# Substitutions in a minibinder against a Streptomyces DUF3168 protein

The target was a DUF3168 domain-containing protein from Streptomyces.

Target sequence: MSTQAFAAKAALRDMIKALPALAGYQVTWGYPMRNPERRWVFVGEVQWPDSQWVTNRSRDEVFEVSVIVNCQLSAGTAEEVESELQRMAAGIEDGMKAAPTLGIQSVVTSDFIPKKLSSFPSDQVYEGQFEAVVRVKARL

Starting minibinder: MKKELFIRLMEEKIKKYASEENEEVFIKMLDVYVDGGGEEALERLFSKDISLYSMFRRYKSDVMREL

Predicted complex (target, then binder):
Amino acid sequence: MSTQAFAAKAALRDMIKALPALAGYQVTWGYPMRNPERRWVFVGEVQWPDSQWVTNRSRDEVFEVSVIVNCQLSAGTAEEVESELQRMAAGIEDGMKAAPTLGIQSVVTSDFIPKKLSSFPSDQVYEGQFEAVVRVKARL
Amino acid sequence: MKKELFIRLMEEKIKKYASEENEEVFIKMLDVYVDGGGEEALERLFSKDISLYSMFRRYKSDVMREL
């Protein structure tokens, strides 16, 4: 079984890293374990929500790549954190609309699908997360 | 001794910041963490709910700064 999931994750990470809206922000493959910055994005888990669609000559593959956006603001509020998360997520969505194939020949399209927005206080920061998936359709 | 202080400080953060519905989840998580589950327990939480993981991890970071 072949899959485009590795290529898609790499292309997503690189595209997000290049977005003007996220210039200079931390963008990683997986959770930024060592030194998480105040604003970060990671590309994470891949899931295949449906079985492969098969034809006589080709196979369609659908998978979802987790994309997690995080923001911490000193002396911030929930509204400020969630507004910043929305801005960052909108930048990612816009980047995908501009390049829905991710620059990969086998990719037919990709969609940015929001899943959850949350925020919480702590001693030094207000922190929050925008959780999304990028659904990728590829024709192998 | 340090384990007991860590538990007390974590419970203070949880009581101070966690929502009512999350308090019990975090207390259970704290028990598993200190009873030998450690970072493996956190990894399991990450897989289930990234926001709960982030909250617990933040509380832990704040407590560790006080120790």

Every structure and outcome here is a computational prediction, and none was measured in an experiment.

## Y53F and Y59F

The Y53F/Y59F mutant ranked better than the starting design and became the reference. On binder helix 4, Y53 had rested against target Y31, and F53 reached target M33 as well. Position 59 went from grazing target P121 to no stable contact. Removing a hydroxyl may have suited the greasy Y31/M33 patch, but neighbouring contacts shifted too, and neither substitution was tested alone.

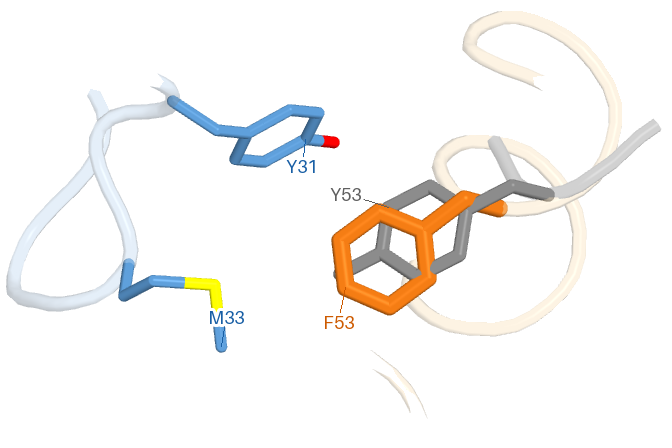
Y53F beside target Y31 and M33, with the old side chain gray, the new one orange and target residues blue. Dashes in these pictures mark polar contacts in a single prediction; the text follows the consensus of the predictions, so the two can differ.

## E43Y and S54I

Predicted affinity was higher with E43Y and S54I, and both were carried forward. On helix 3, E43 had touched only target M33, whereas the tyrosine also covered Y31. On helix 4, I54 traded the serine's hydrogen bond to target Y31 for packing against Y31, W40 and Q129, and binder R57 gained a hydrogen bond to Y31. Fuller enclosure of that ring probably helped.

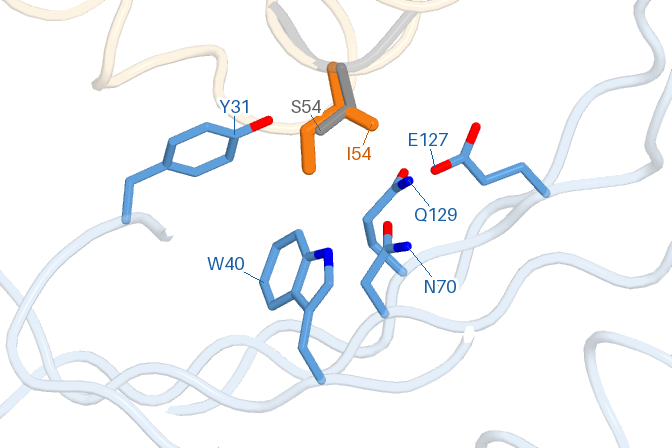
S54I among target Y31, W40, N70, E127 and Q129.

## K13S and R57S

With K13S and R57S, the design ranked far worse. On helix 1, K13 had formed a salt bridge with target D123, while R57 on helix 4 had lain across target Y31 and M33, hydrogen-bonding to the tyrosine and the methionine backbone. Serine is presumably too short for either job, but the mutant could not be placed reliably on the target, so its contacts are unknown.

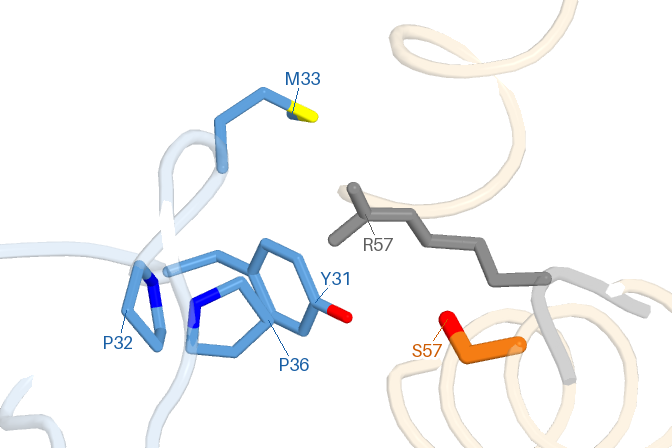
R57S, laid onto the earlier design's pose, near target Y31, P32, M33 and P36.

## D62N and R65H

D62N and R65H, late in helix 4, gave far lower predicted affinity. N62 removed a negative charge beside target D123 and hydrogen-bonded to S122 and D123, which looked favourable. However, the aspartate's bond to the D123 backbone disappeared, as did packing by binder K13 and Y17 on D123 and by binder R58 on S122. H65 gave up only a marginal touch on target Q124. A looser hold on this target loop seems the likeliest cause.

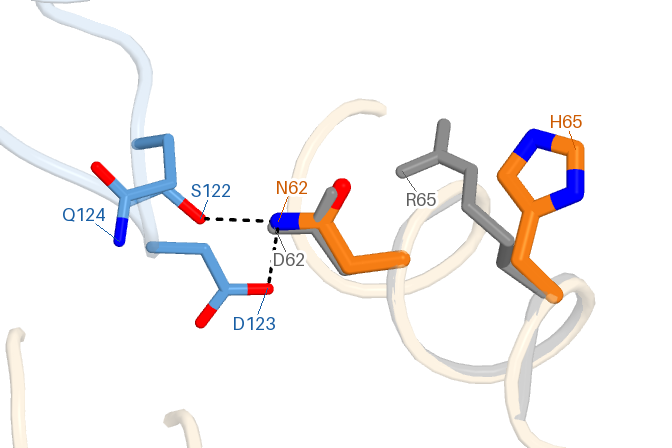
D62N and R65H beside target S122, D123 and Q124.

## Y43F and I54T

Y43F with I54T left the ranking about the same, and the reference stayed. F43 covered target Y31 and M33 as the tyrosine had, suggesting the hydroxyl was dispensable. T54 kept contact with target Q129 and replaced the packing on Y31 and W40 with a hydrogen bond to Y31, while binder R57 lost its own bond there. These exchanges may have roughly cancelled.

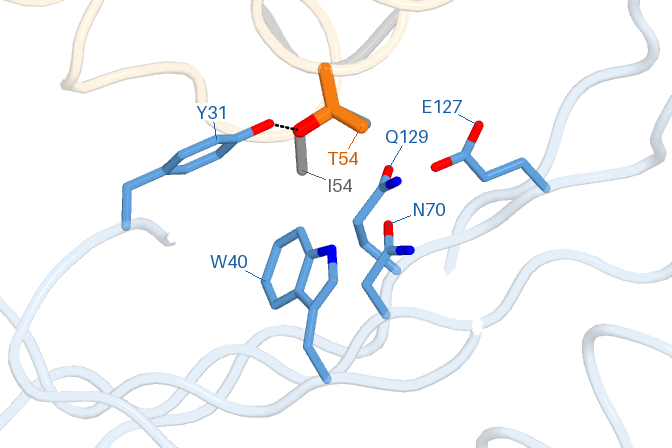
I54T with target Y31, W40, N70, E127 and Q129.

## M55K and D62E

The helix 4 pair M55K and D62E ranked worse. K55 still leaned on target F120. E62 kept the bond to the target D123 backbone and added bonds to S122 and the Q124 backbone, and binder K16 gained a salt bridge to D123. These richer contacts do not explain the decline.

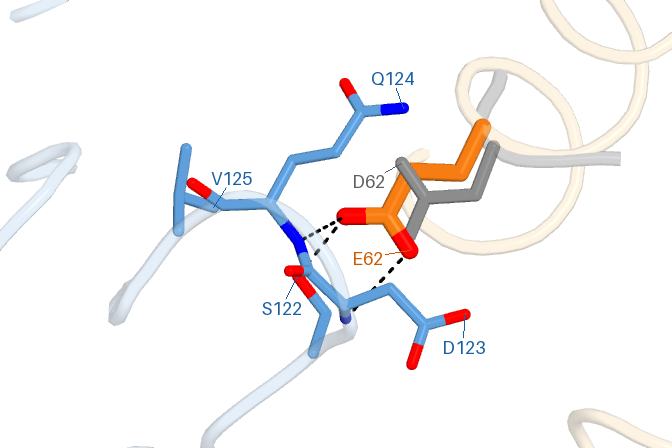
D62E alongside target S122, D123, Q124 and V125.

## Y17D and R58A

Predicted affinity was far lower for Y17D with R58A. On helix 1, Y17 had lain along target P121, S122 and D123, hydrogen-bonding to the last, but aspartate held none of them. On helix 4, R58 had made a salt bridge to target E127, a hydrogen bond to Q72 and packing contacts with F120, S122 and V125. Alanine retained only F120. Either loss could have been costly.

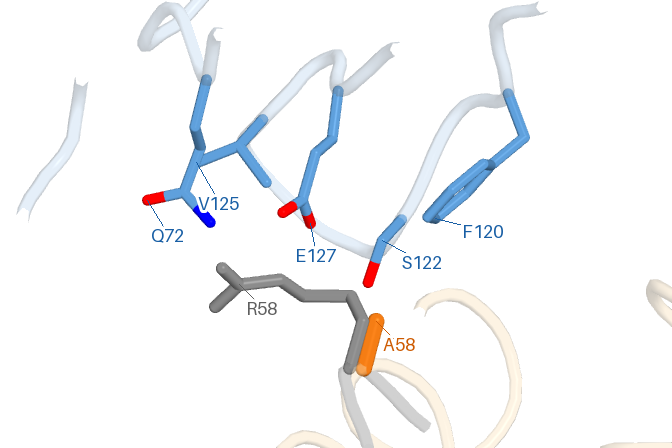
R58A facing target Q72, F120, S122, V125 and E127.

## Y43Q and R65H

Combining Y43Q with R65H produced a worse ranking. Q43 only skimmed target Y31 and M33, where the tyrosine had packed, and H65 stayed as marginal to target Q124 as the arginine. Since phenylalanine had been tolerated at 43, the missing ring is the more plausible cause.

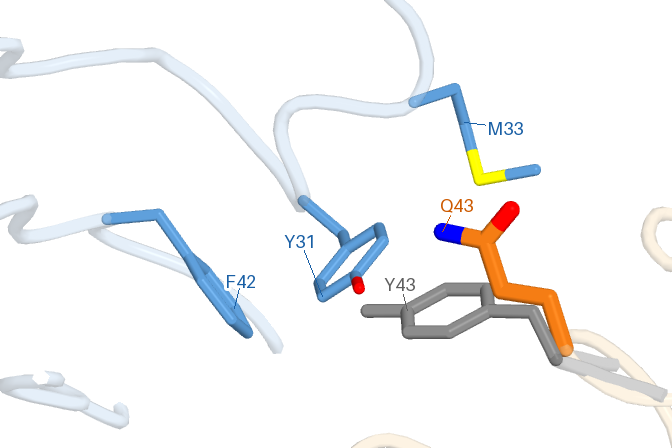
Y43Q near target Y31, M33 and F42.

## E40V and R65P

The mutant carrying E40V and R65P ranked far worse. Position 40, on helix 3, brushed target M33 before and after, while P65 lost the faint contact with target Q124. Binder K13 let go of target D123, and binder Y17 of target P121, although binder S51 gained hydrogen bonds to target S118 and Q129. Proline lacks the amide hydrogen a helix needs and may have distorted this end of the binder.

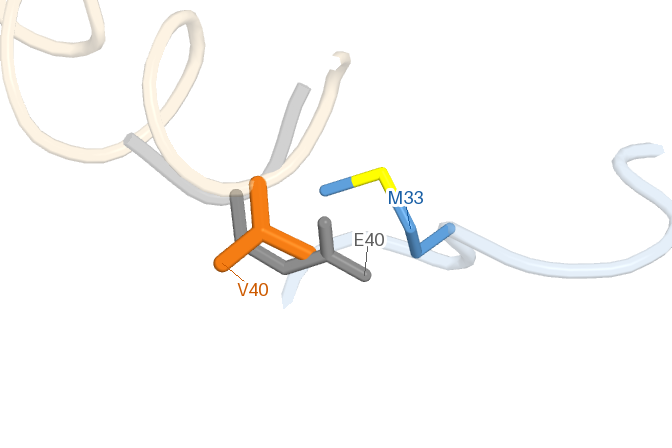
E40V next to target M33.

## E39K and F53L

E39K and F53L lowered predicted affinity. On helix 3, either residue at 39 hardly reached target M33. L53 made only glancing contact with target Y31, suggesting that leucine filled the space less well than a flat ring. New contacts from binder I50 to target Y31 and I68, and from binder R57 to the target P32 backbone, evidently did not compensate.

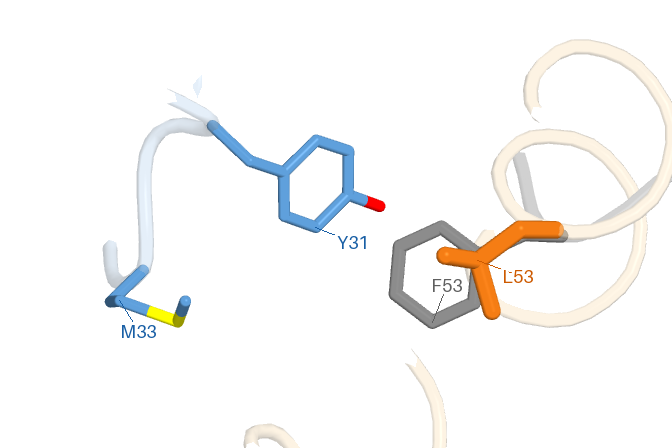
F53L beside target Y31 and M33.

## E39D and D62N

Pairing E39D with D62N ranked worse. D39 remained at the fringe of target M33. N62 again exchanged the target D123 backbone bond for other bonds to S122 and D123, and binder K13 and Y17 again stopped packing on D123. Binder R58 also lost its bond to target Q72. The recurring pattern points to D62N, though it was never tried alone.

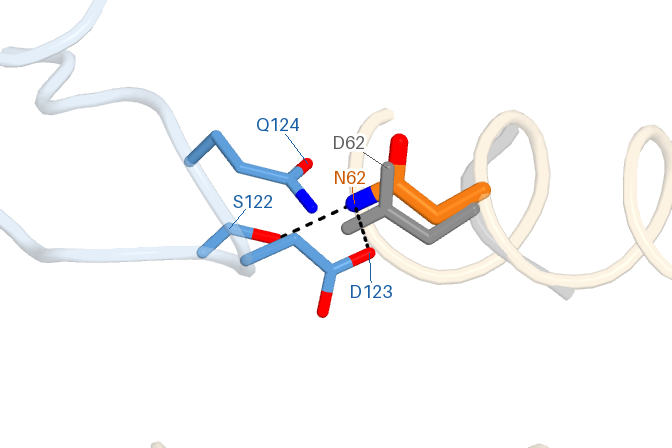
D62N with target S122, D123 and Q124.

## Y17S and R57M

For Y17S with R57M, the ranking was far worse. S17 abandoned the tyrosine's contacts with target P121 through D123. M57 scarcely met target Y31 and lost the arginine's hydrogen bonds to it and to the M33 backbone, while binder I54 also slipped off Y31. Methionine offers length without side-chain donors, so both target loops were probably held less well.

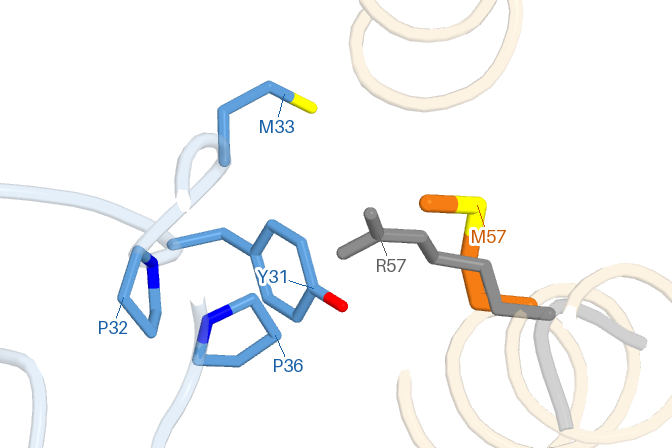
R57M near target Y31, P32, M33 and P36.

## I50Y and R57A

I50Y and R57A brought far lower predicted affinity. At the start of helix 4, Y50 kept the isoleucine's contacts with target F42 and E131 and added I68. A57 lost the arginine's hydrogen bonds and nearly all contact with target Y31, and binder I54 again left that ring. Losing R57 is the likelier explanation, although a cost from the bulkier Y50 cannot be excluded.

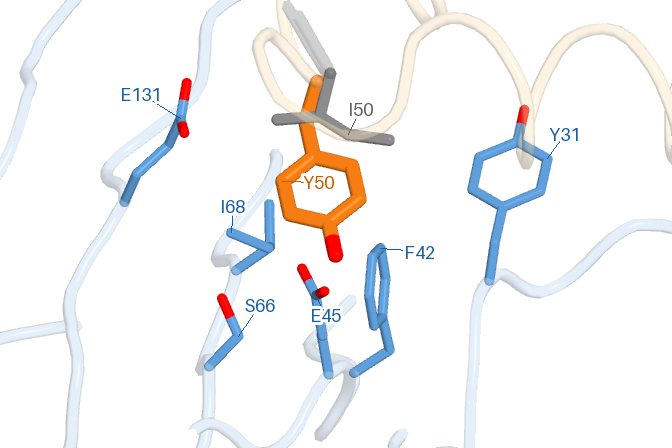
I50Y among target Y31, F42, E45, S66, I68 and E131.

## M55Q and V63A

The ranking was essentially unchanged by M55Q and V63A, and the mutant was set aside. Q55 rested on target F120 as methionine had, so that contact apparently tolerated a polar tip. Position 63, also on helix 4, made no lasting target contact with either side chain.

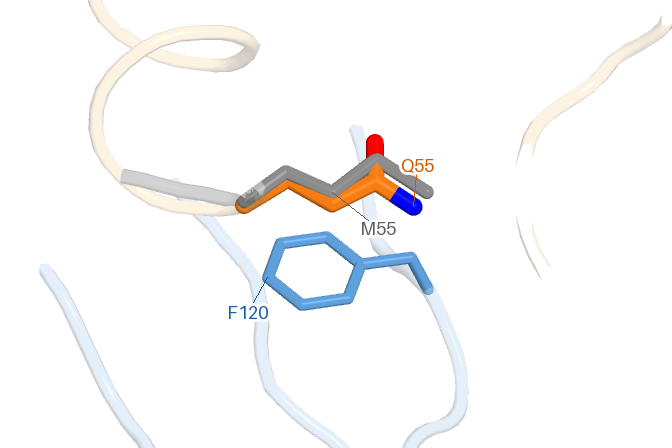
M55Q against target F120.

## M1S and V63A

M1S with V63A ranked better and became the new reference. Neither the N-terminal residue nor position 63 engaged the target before or after, and the only contact change was that binder K13 stopped packing on target D123 while keeping its salt bridge. The interface offers no explanation for the gain.

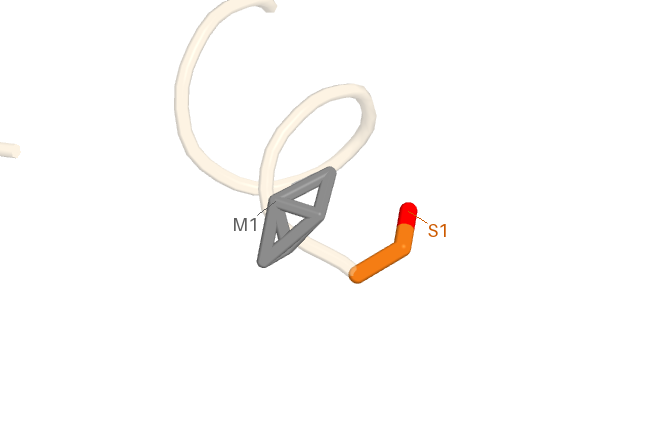
M1S, with the old binder laid onto the new pose and no target residue close enough to draw.

## D31E and F46Y

Predicted affinity held about level with D31E and F46Y, and neither was kept. These binder positions, on helices 2 and 3, had no persistent target contact in either form. Binder F53 regained contact with target M33, without evident benefit.

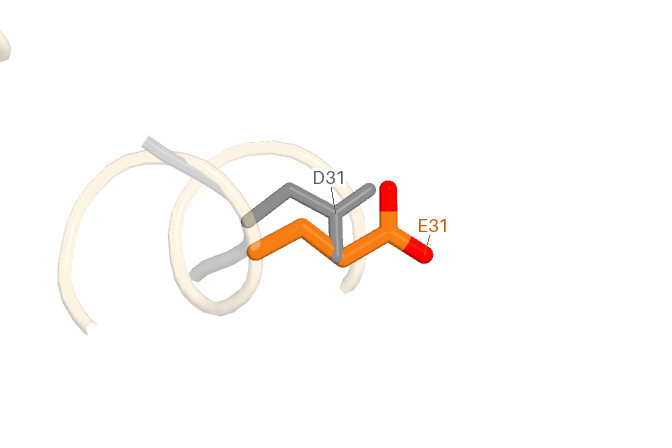
Binder D31E, with no target residue within drawing range.

## E23R and I27R

E23R and I27R, both on helix 2, ranked about the same as the reference and were not adopted. Neither the old residues nor the arginines engaged the target, which probably explains why so much added positive charge mattered so little.

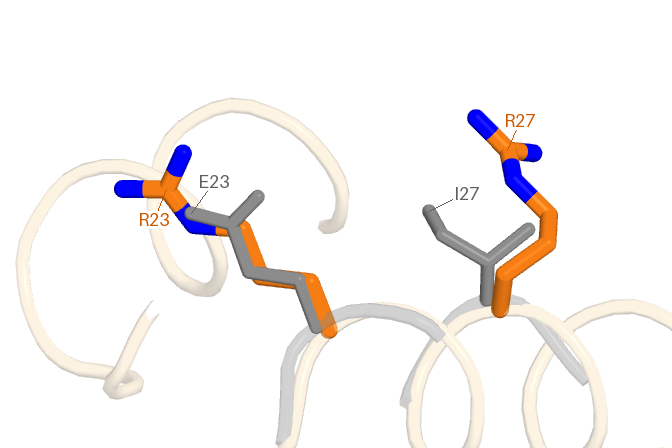
E23R and I27R, with no target residue near enough to show.

## S19K and D31E

S19K with D31E made no appreciable difference to the ranking, so the reference stood. Binder position 19, in a loop, and position 31 both stayed off the interface. Binder I50 lost its packing on target F42 at no apparent cost.

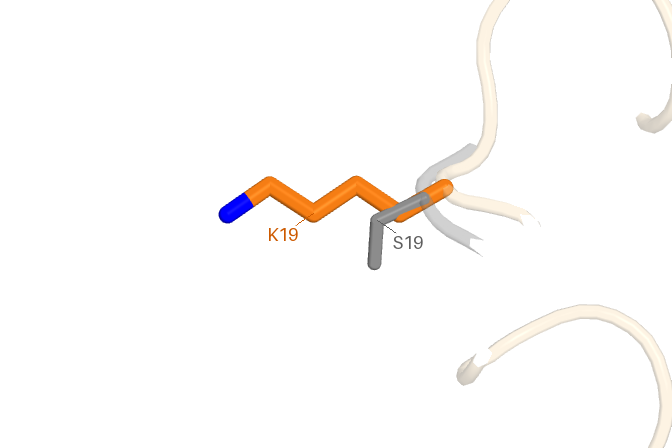
S19K, too far from the target for any of its residues to appear.

## K2R and D35N

With K2R and D35N, predicted affinity was about unchanged, and the reference was retained. One substitution preserved a charge on helix 1 and the other removed one from helix 2, but neither site had a stable target contact before or after.

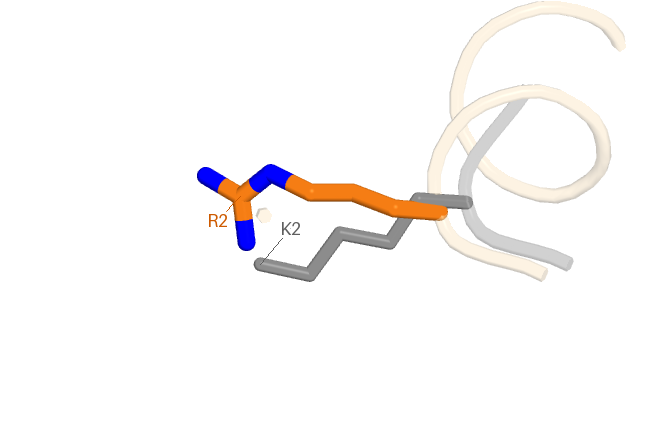
K2R, with no target residue close enough to include.

## The best design and what the target wants

The best design was the M1S/V63A mutant, carrying M1S, E43Y, Y53F, S54I, Y59F and V63A. It ranked far better than the start, and its interface was predicted with confidence.

Final sequence: SKKELFIRLMEEKIKKYASEENEEVFIKMLDVYVDGGGEEALYRLFSKDISLFIMFRRFKSDAMREL

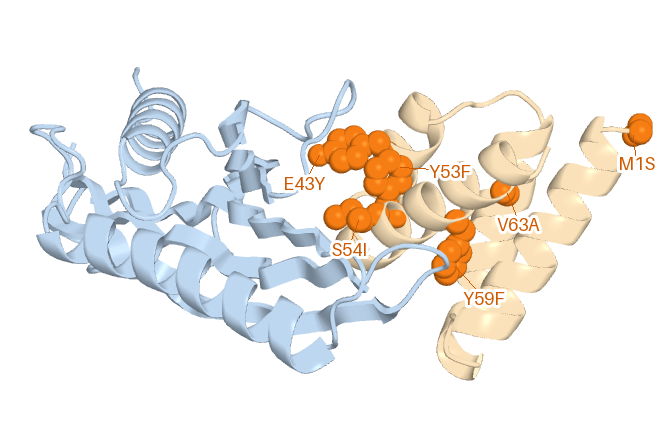
The final complex, with the target pale blue, the binder pale orange and side chains that differ from the start as orange spheres.

The predictions favor a binder that holds two target loops and covers the adjoining strands. Around target Y31 and M33, they favor aromatic rings at binder 43 and 53, isoleucine at 54 (threonine was tolerated alongside F43), and arginine at 57 for both packing and hydrogen bonds. At the target loop around D123, the preferred binder residues are K13 for a salt bridge, Y17 for packing and hydrogen bonds, and D62 for a backbone bond, despite the neighbouring negative charge.

Across the strands, binder R58 ties together target Q72, F120 and E127, while binder I50 and M55 supply packing, with glutamine apparently acceptable at 55. Binder K48 and S51, never varied, make polar contacts with target E45 and K116 respectively.

Because substitutions came in pairs, individual assignments remain inferences. Still, the predictions argue against replacing binder Y17, R57 or R58, shortening K13, removing the rings at 43 or 53, changing D62 even conservatively, or putting proline in helix 4. Substitutions away from the interface mostly left predicted affinity where it was.